Mutations in a minibinder against a Campylobacter DUF4209 protein

The target was a DUF4209 domain-containing protein from Campylobacter.

Target sequence: MAVDGSILPAFLQILKKHRVSMRFIYDICRNSSAVPAGRADIWAQGLYYVFDRDFLVSSHLLIPQIEHLTRILLQQEKIPTTTIDENGVESEKSINSLLQEPKIYKLLGRDLTEELKFLLTEPMGLNYRNKICHGLVSESPNYADIYIWWLCLRLTVNNCVSFENAC

Starting binder sequence: MDYDPDNPTALKTGARVEYYVKQGDKEKALEVLEYYLEINPDDTENLFFLEILADYFGVPFSVN

Predicted complex (target, then binder):
């Protein structure tokens, strides 16, 4: 049985007591195995702008990075992330197909995987990835933006030093 | 979309709060949050998230 606690509670205390800098967030991202090589700056910007109450910018930066992370994790396990049609044309699998791979539960954990499915892909959930791609998201306060930030924060902090990067 | 008050999650609770705020009913939004707190008083991580969400929507929710 695992006895190691998450560092998330300590990190949340820092957030409650201090205004953190972009550099601080970047250093967390750079040291997190949840953040693929070459993506720390994009992830850091996505996580940081919530402190300026800019959740819309945050979600629009982070949702494509979640999809990219999902591909990288599956590729590391040698699971195909593309399809090849009868004409030999290769295309990327949809995020819905990627999240249906059984290994994803072990790579992201059950709770995080179910949250991603609800937010991004499920018709009975928020289906937010599809809404962003069709330009259906307004400037008004939006729950999905806040939850995407919360999900990515937990993912980044909880995997600091514990995930292997795809580098 | 029907919220199941007997089986709340933080994710679904947040969605219900948004629904009521957009209907102009911050009182019901607060009731939804208070119910989550009543059922899940020790869920400090999700309660932290829900306080941020409440503040963003202008709902006067506090966990202490």
């Amino acid at each position: 049985m695992a006895v190691d606690g998450s560092i998330l509670p300590a990190f949340l205390q820092i957030l409650k007591k201090h205004r953190v800098s972009m550099r601080f967030i970047y250093d967390i991202c750079r040291n997190s195995s949840a953040v693929p090589a070459g993506r720390a700056d994009i992830w850091a910007q996505g996580l940081y702008y919530v402190f300026d109450r800019d959740f819309l910018v945050s979600s629009h930066l982070l949702i494509p990075q979640i999809e990219h992370l999902t591909r990288i994790l599956l590729q590391q396990e040698k699971i195909p992330t593309t399809t090849i049609d009868e004409n030999g044309v290769e295309s990327e699998k949809s995020i819905n197909s990627l999240l249906q791979e059984p290994k994803i539960y072990k790579l992201l954990g059950r709770d995080l995987t179910e949250e991603l499915k609800f937010l991004l892909t499920e018709p009975m959930g928020l289906n937010y990835r599809n809404k962003i791609c069709h330009g259906l998201v307004s400037e008004s306060p939006n729950y999905a933006d806040i939850y995407i930030w919360w999900l990515c924060l937990r993912l980044t902090v909880n995997n600091c030093v514990s995930f292997e990067n795809a580098c | 979309m029907d919220y199941d008050p007997d089986n709340p999650t933080a994710l679904k609770t947040g969605a219900r709060v948004e629904y009521y705020v957009k209907q102009g009913d911050k009182e019901k939004a607060l009731e939804v949050l208070e119910y989550y707190l009543e059922i899940n008083p020790d869920d400090t991580e999700n309660l932290f998230f829900l306080e941020i969400l409440a503040d963003y929507f202008g709902v006067p929710f506090s966990v202490n």

All structures and binding effects described here were inferred by computation rather than observed in experiments.

Round 1 introduced Y56F in the binder's third helix, where the tyrosine lay against target R53, F55, P141 and I146. Its predicted effect on binding, judged against the starting design, was an improvement, and this variant became the current lead. The phenylalanine kept F55, P141 and I146 but left R53. That largely nonpolar patch may have had little use for a hydroxyl group.

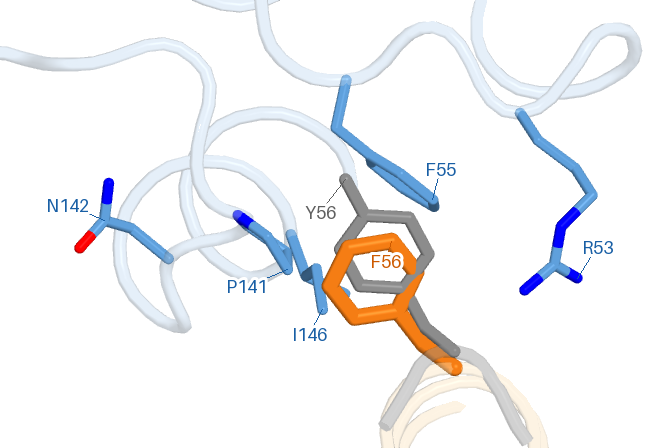
Y56F beside target R53, F55, P141 and I146, with old side chains in gray, new ones in orange and target residues in blue. In every panel, a dashed line is a polar contact in that particular model; the text follows the consensus of the predictions, so the two can differ.

Round 2 combined L11W, G14F, A15Y and F56L. In the first helix, L11 rested on target E115, F118, L119, Y143 and Y147, A15 met Y143, and G14 grazed it. F56 covered its nonpolar patch. When binding was modelled, the mutations hurt it severely. No reliable bound arrangement emerged. The added aromatic rings may have crowded Y143, although the smaller residue at 56 could also have contributed.

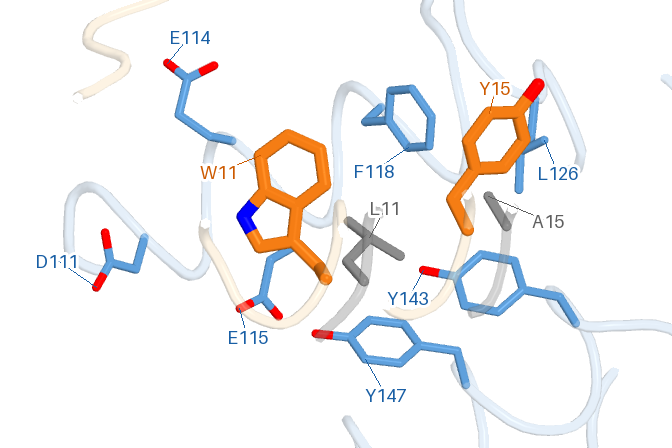
L11W and A15Y near target E115, F118, Y143 and Y147.

Round 3 tested E18I, N46D, L53V and F56W. Binder E18 hydrogen-bonded to the backbone of target Y143, N46 hydrogen-bonded to W150, L53 contacted Y143 and I146, and F56 was still on its patch. In short, binding was likely much worse. Both hydrogen bonds disappeared, V53 scarcely reached I146, and W56 traded I146 for target R53. Weaker coverage of I146 and the lost bonds plausibly outweighed a new salt bridge from binder E51 to target K16.

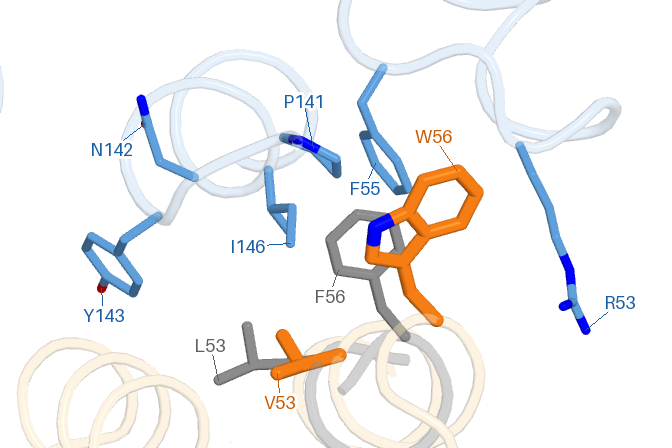
F56W and L53V with target R53, F55, P141, Y143 and I146.

Round 4 made G14M, E18K and I52Y, replacing the glycine beside target Y143, the glutamate bonded to its backbone, and an isoleucine resting on W149. This binder was predicted to hold the target far more loosely than the current lead. M14 reached Y143 and Y147, while Y52 met F55 and W149 and hydrogen-bonded to the target V50 backbone. However, K18 lacked the glutamate's bond, and binder L11 lost E115 and Y143, suggesting that the first helix sat less well.

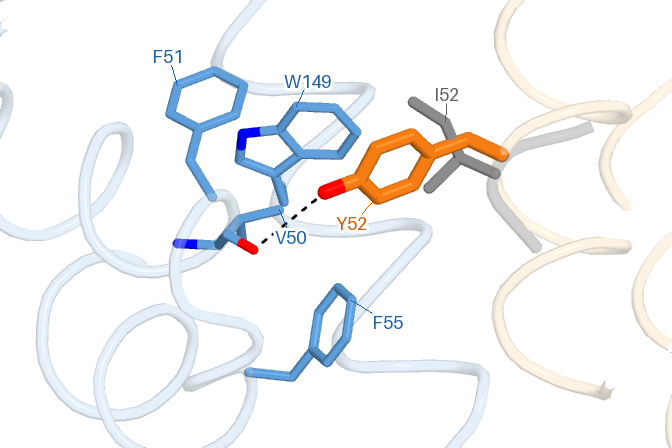
I52Y among target V50, F51, F55 and W149.

Round 5 brought together L11T, F48I and F49W. L11 occupied its site around target F118 and Y147, F48 lay on L12, L15, K16 and W150, and F49 contacted Y143, I146, Y147 and W150. Relative to the current lead, the mutations made the predicted interaction much weaker. The complex could not be modelled with confidence. Reshaping several well-packed hydrophobic side chains at once probably spoiled the fit.

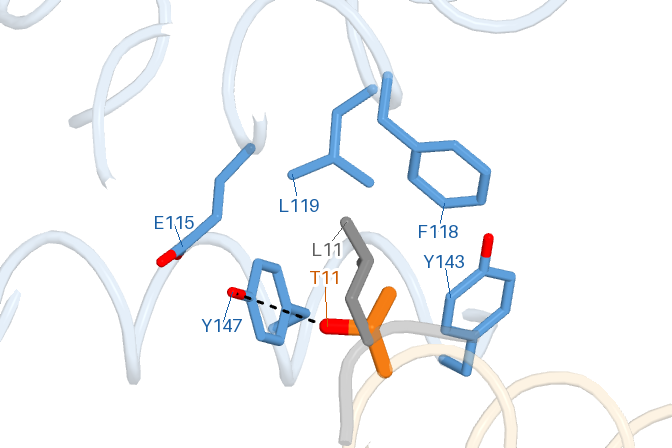
L11T facing target E115, F118, L119, Y143 and Y147.

Round 6 changed only Y35R, in the second helix, where the tyrosine had no persistent contact with the target. The computed effect on binding was roughly neutral, and the mutation was not kept. The arginine also stayed clear of the target, which probably explained the indifference.

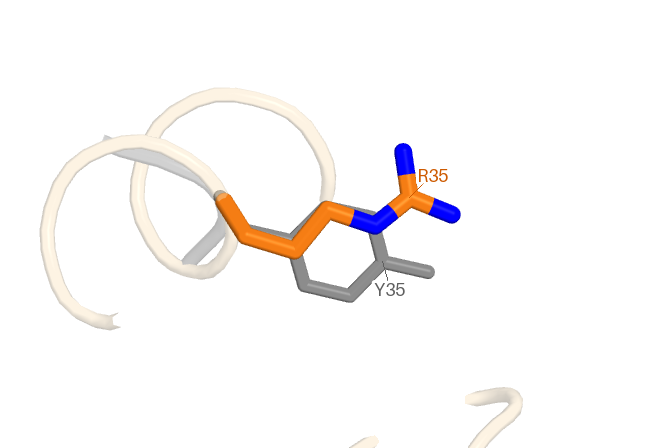
Y35R, with no target residue close enough to be drawn.

Round 7 introduced D2E, E45P, N46D and I52V. Binder D2 sat in a loop without stable target contacts, E45 lay against target L8, L12 and W150, N46 bonded to W150, and I52 rested on W149. In the binding prediction the set helped, and it was carried forward into the current lead. P45 retained L8 and W150, D46 preserved the hydrogen bond, V52 met both F55 and W149, and binder E51 paired with target K16. L11 lost its backbone bond to Y143, and F49 also left that residue. Proline may have suited the nonpolar surface better than glutamate, but no mutation was tested separately.

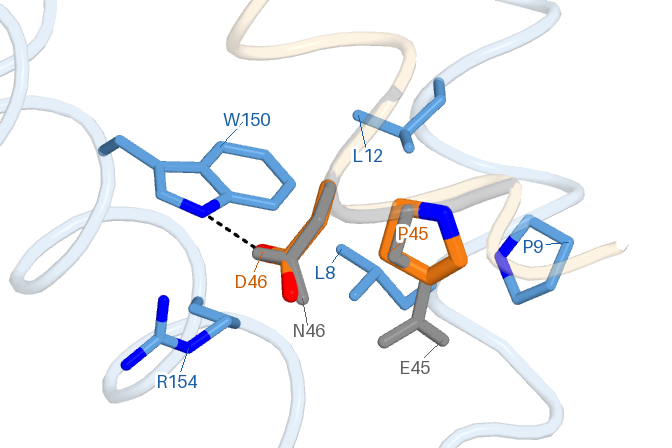
E45P and N46D near target L8, L12 and W150.

Round 8 tested L53F alone, at a leucine that packed against target Y143 and I146. The result was likely much worse binding. The phenylalanine touched the same residues, so the contacts did not explain the loss. A rigid ring may have fitted poorly in a space suited to leucine.

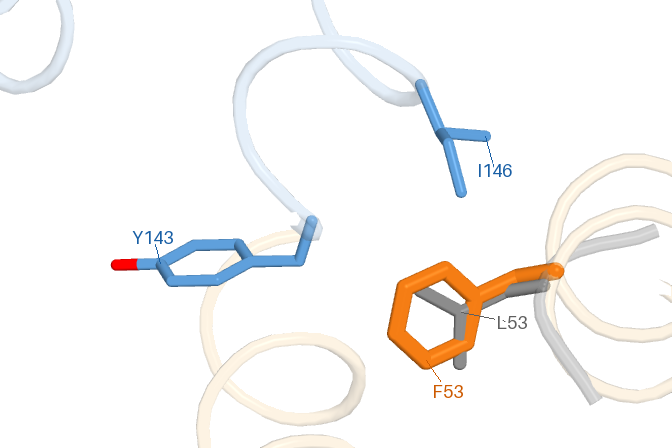
L53F beside target Y143 and I146.

Round 9 combined M1L, G14I, F49W and L53Y. Binder M1 lay on target F118, G14 brushed Y143, F49 contacted I146, Y147 and W150, and L53 met Y143 and I146. The variant was expected to bind far more loosely than the current lead. The binder shifted on the target, L1 moved to target A34 and L155, and both W49 and F56 lost I146. The larger side chains may have pushed the helices out of place, consistent with round 8.

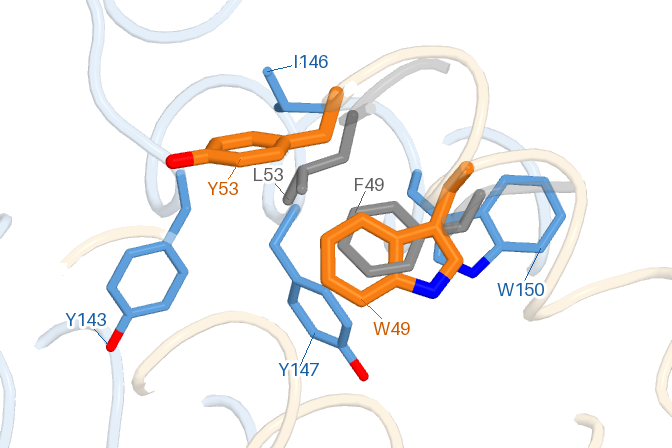
F49W and L53Y against target Y143, I146, Y147 and W150.

Round 10 made E18Y, P45F, F48V and F56L. E18 contacted target N142 and bonded to the Y143 backbone, P45 met L8 and W150, F48 spanned L12, L15, K16 and W150, and F56 covered F55, P141 and I146. Compared with the current lead, the modelled interaction was much weaker. F45 extended to target R154, V157 and N158, but Y18 lacked the hydrogen bond, V48 lost L15 and K16, L56 lost P141, and the E51 salt bridge broke. New surface at the edge apparently did not offset these losses.

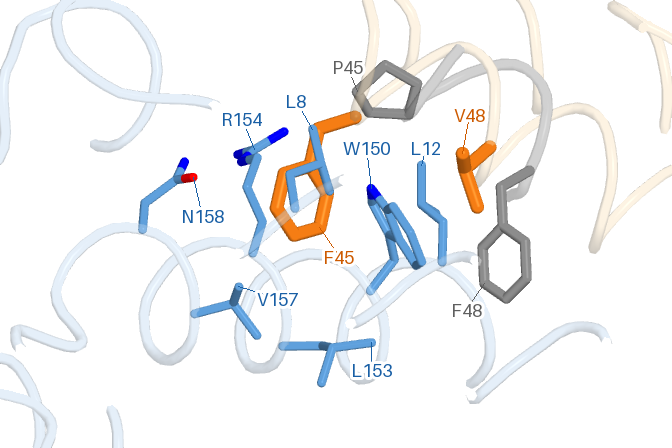
P45F and F48V with target L8, L12, W150, R154, V157 and N158.

Round 11 introduced F49R alone, replacing the ring that lay against target I146, Y147 and W150. Its predicted effect was a large reduction in binding. No dependable placement of the binder was found, probably because burying a charge among these hydrophobic side chains was costly.

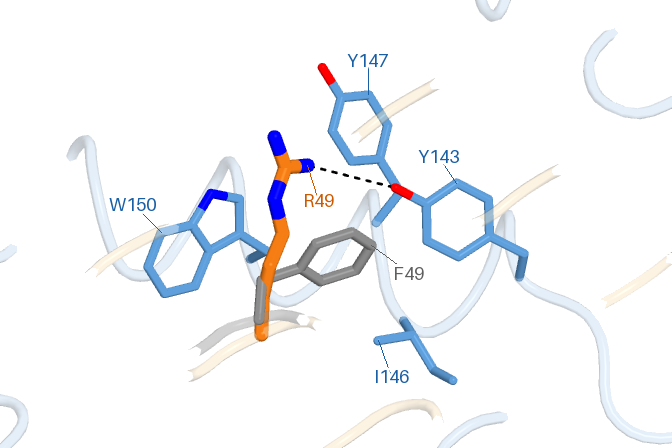
F49R facing target Y143, I146, Y147 and W150.

Round 12 tested K12Q, F49Y and F56Y. Binder K12 had no lasting target contact, while F49 lay on target I146, Y147 and W150 and F56 on F55, P141 and I146. In the calculation, the set neither clearly helped nor hurt binding, and it was not retained. Both tyrosines kept the phenylalanines' partners, and Q12 made no steady contact. Preserved ring shapes may have explained the tolerance, although opposing effects could have cancelled.

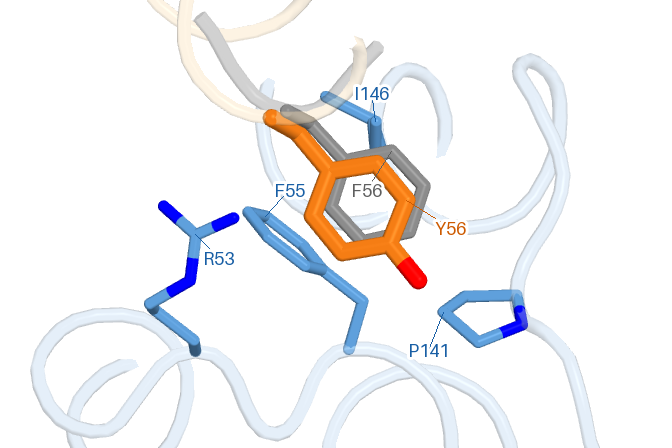
F56Y beside target R53, F55, P141 and I146.

Round 13 changed the first helix with K12M, G14A and R16Y. Neither binder K12 nor R16 consistently touched the target, and G14 only skimmed Y143. The outcome was likely better binding, and all three mutations entered the current lead. A14 packed against Y143, M12 lightly touched F118, and Y16 stayed off the interface. Binder M1 gained target E115, while V52 lost F55. Alanine may have filled a small gap and steadied the helix, but its contribution was not isolated.

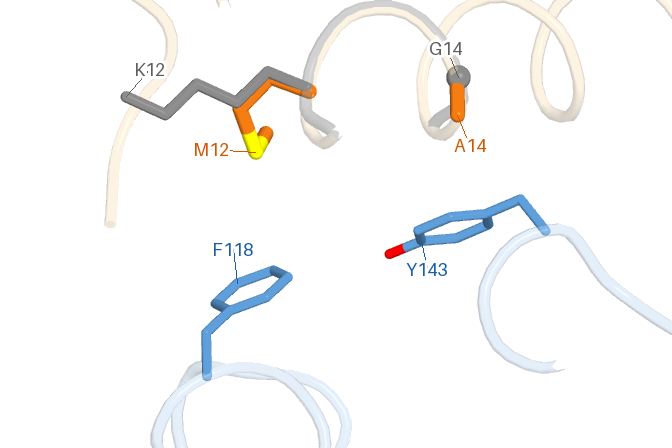
G14A and K12M near target F118 and Y143.

Round 14 combined L11W, D46A, F49I and F56D. L11 and F49 occupied their sites on either side of target Y147, D46 bonded to W150, and F56 covered F55, P141 and I146. This binder was predicted to bind much more loosely, and no credible complex was obtained. Crowding at 11, loss of the bonding group at 46, a smaller side chain at 49 and charge at 56 were all possible causes.

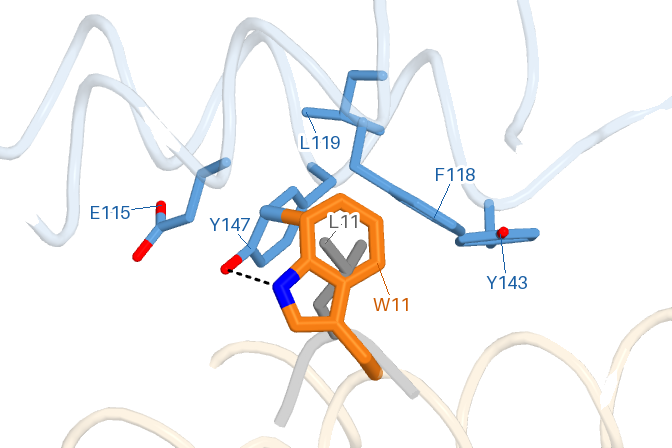
L11W among target E115, F118, L119, Y143 and Y147.

Round 15 tested F49Y alone, at the ring contacting target I146, Y147 and W150. Relative to the current lead, it made the predicted interaction weaker. The tyrosine kept those partners and hydrogen-bonded to the Y143 backbone, but binder L53 lost I146. Accommodating the hydroxyl may have disturbed nearby packing, a cost that the different background of round 12 could have masked.

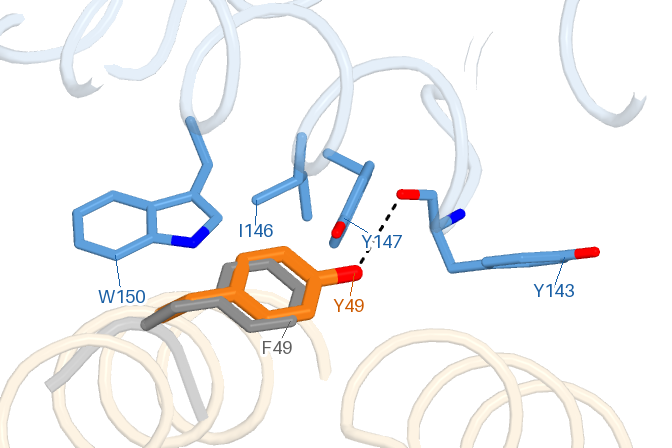
F49Y with target Y143, I146, Y147 and W150.

Round 16 introduced L11Q, A14G, V52L and F56H. L11 contacted target E115, F118, L119, Y143 and Y147, A14 met Y143, V52 rested on W149, and F56 covered its usual patch. The computed effect was a large reduction in binding. Q11 bonded to the Y143 backbone but lost F118 and L119, G14 hardly met Y143, and H56 only brushed P141 and I146. Although L52 gained F55, the polar replacements probably sacrificed too much hydrophobic packing.

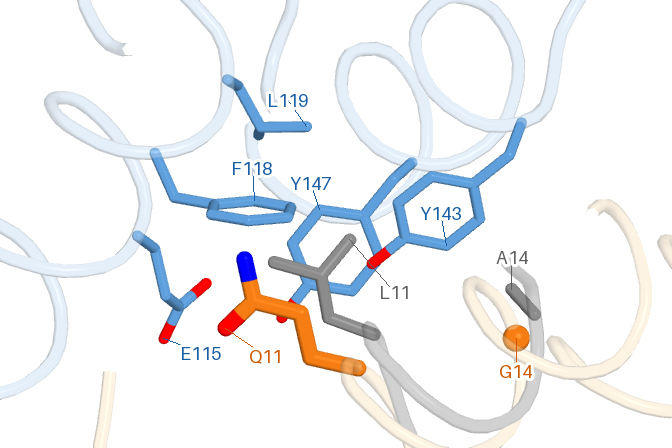
L11Q and A14G near target E115, F118, L119, Y143 and Y147.

Round 17 made P45V, F48K and F57L. P45 lay on target L8 and W150, F48 spanned L12, L15, K16 and W150, and F57 lightly touched Y143 and I146. When binding was modelled, the mutations hurt it badly. V45 added R154, but K48 lost L15 and K16, L57 left the interface, and binder D46 lost its bond to W150. Lysine plausibly suited neither the nonpolar surface nor the positive charge of target K16.

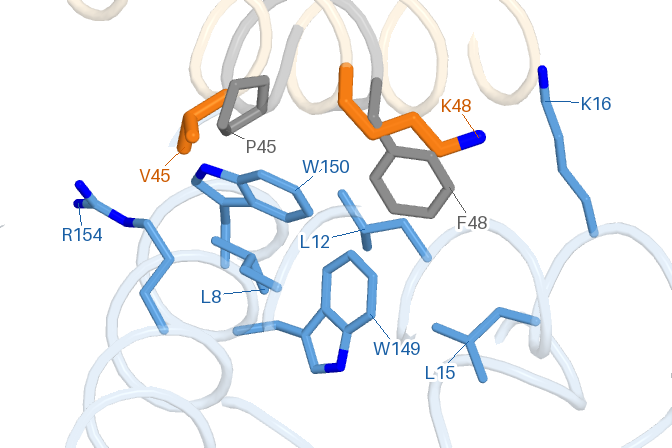
F48K and P45V beside target L8, L12, L15, K16, W150 and R154.

The best design overall came from round 13 and carried D2E, K12M, G14A, R16Y, E45P, N46D, I52V and Y56F. It was predicted to bind far better than the starting design, with a confidently modelled interface.

Final binder sequence: MEYDPDNPTALMTAAYVEYYVKQGDKEKALEVLEYYLEINPDDTPDLFFLEVLADFFGVPFSVN

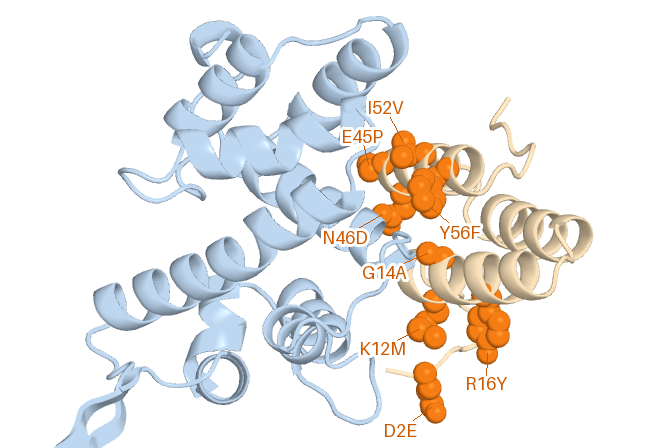
The final complex, with the target in pale blue, the binder in pale orange and side chains that differ from the start as orange spheres.

For this target, the predictions favored closely fitted hydrophobic side chains on the binder's first and third helices. These were leucine at 11 against target F118, L119 and Y147, leucine at 53 against Y143 and I146, and phenylalanines at 48 on L12, L15 and W150, at 49 on I146, Y147 and W150, and at 56 on F55, P141 and I146. Single mutations supported the choices at 49, 53 and 56, whereas the other preferences rested on combined changes.

The favored design also had alanines at 14 and 15 beside target Y143, proline at 45 and valine at 52. Around this core, binder E18 and D46 hydrogen-bonded to the target's Y143 backbone and W150, while E51 and D55 formed salt bridges with target K16 and R53. The predictions argued against charged or polar groups at the hydrophobic anchors, a ring at 53, bulky residues at 14 and 15, and new peripheral contacts gained at the expense of core packing.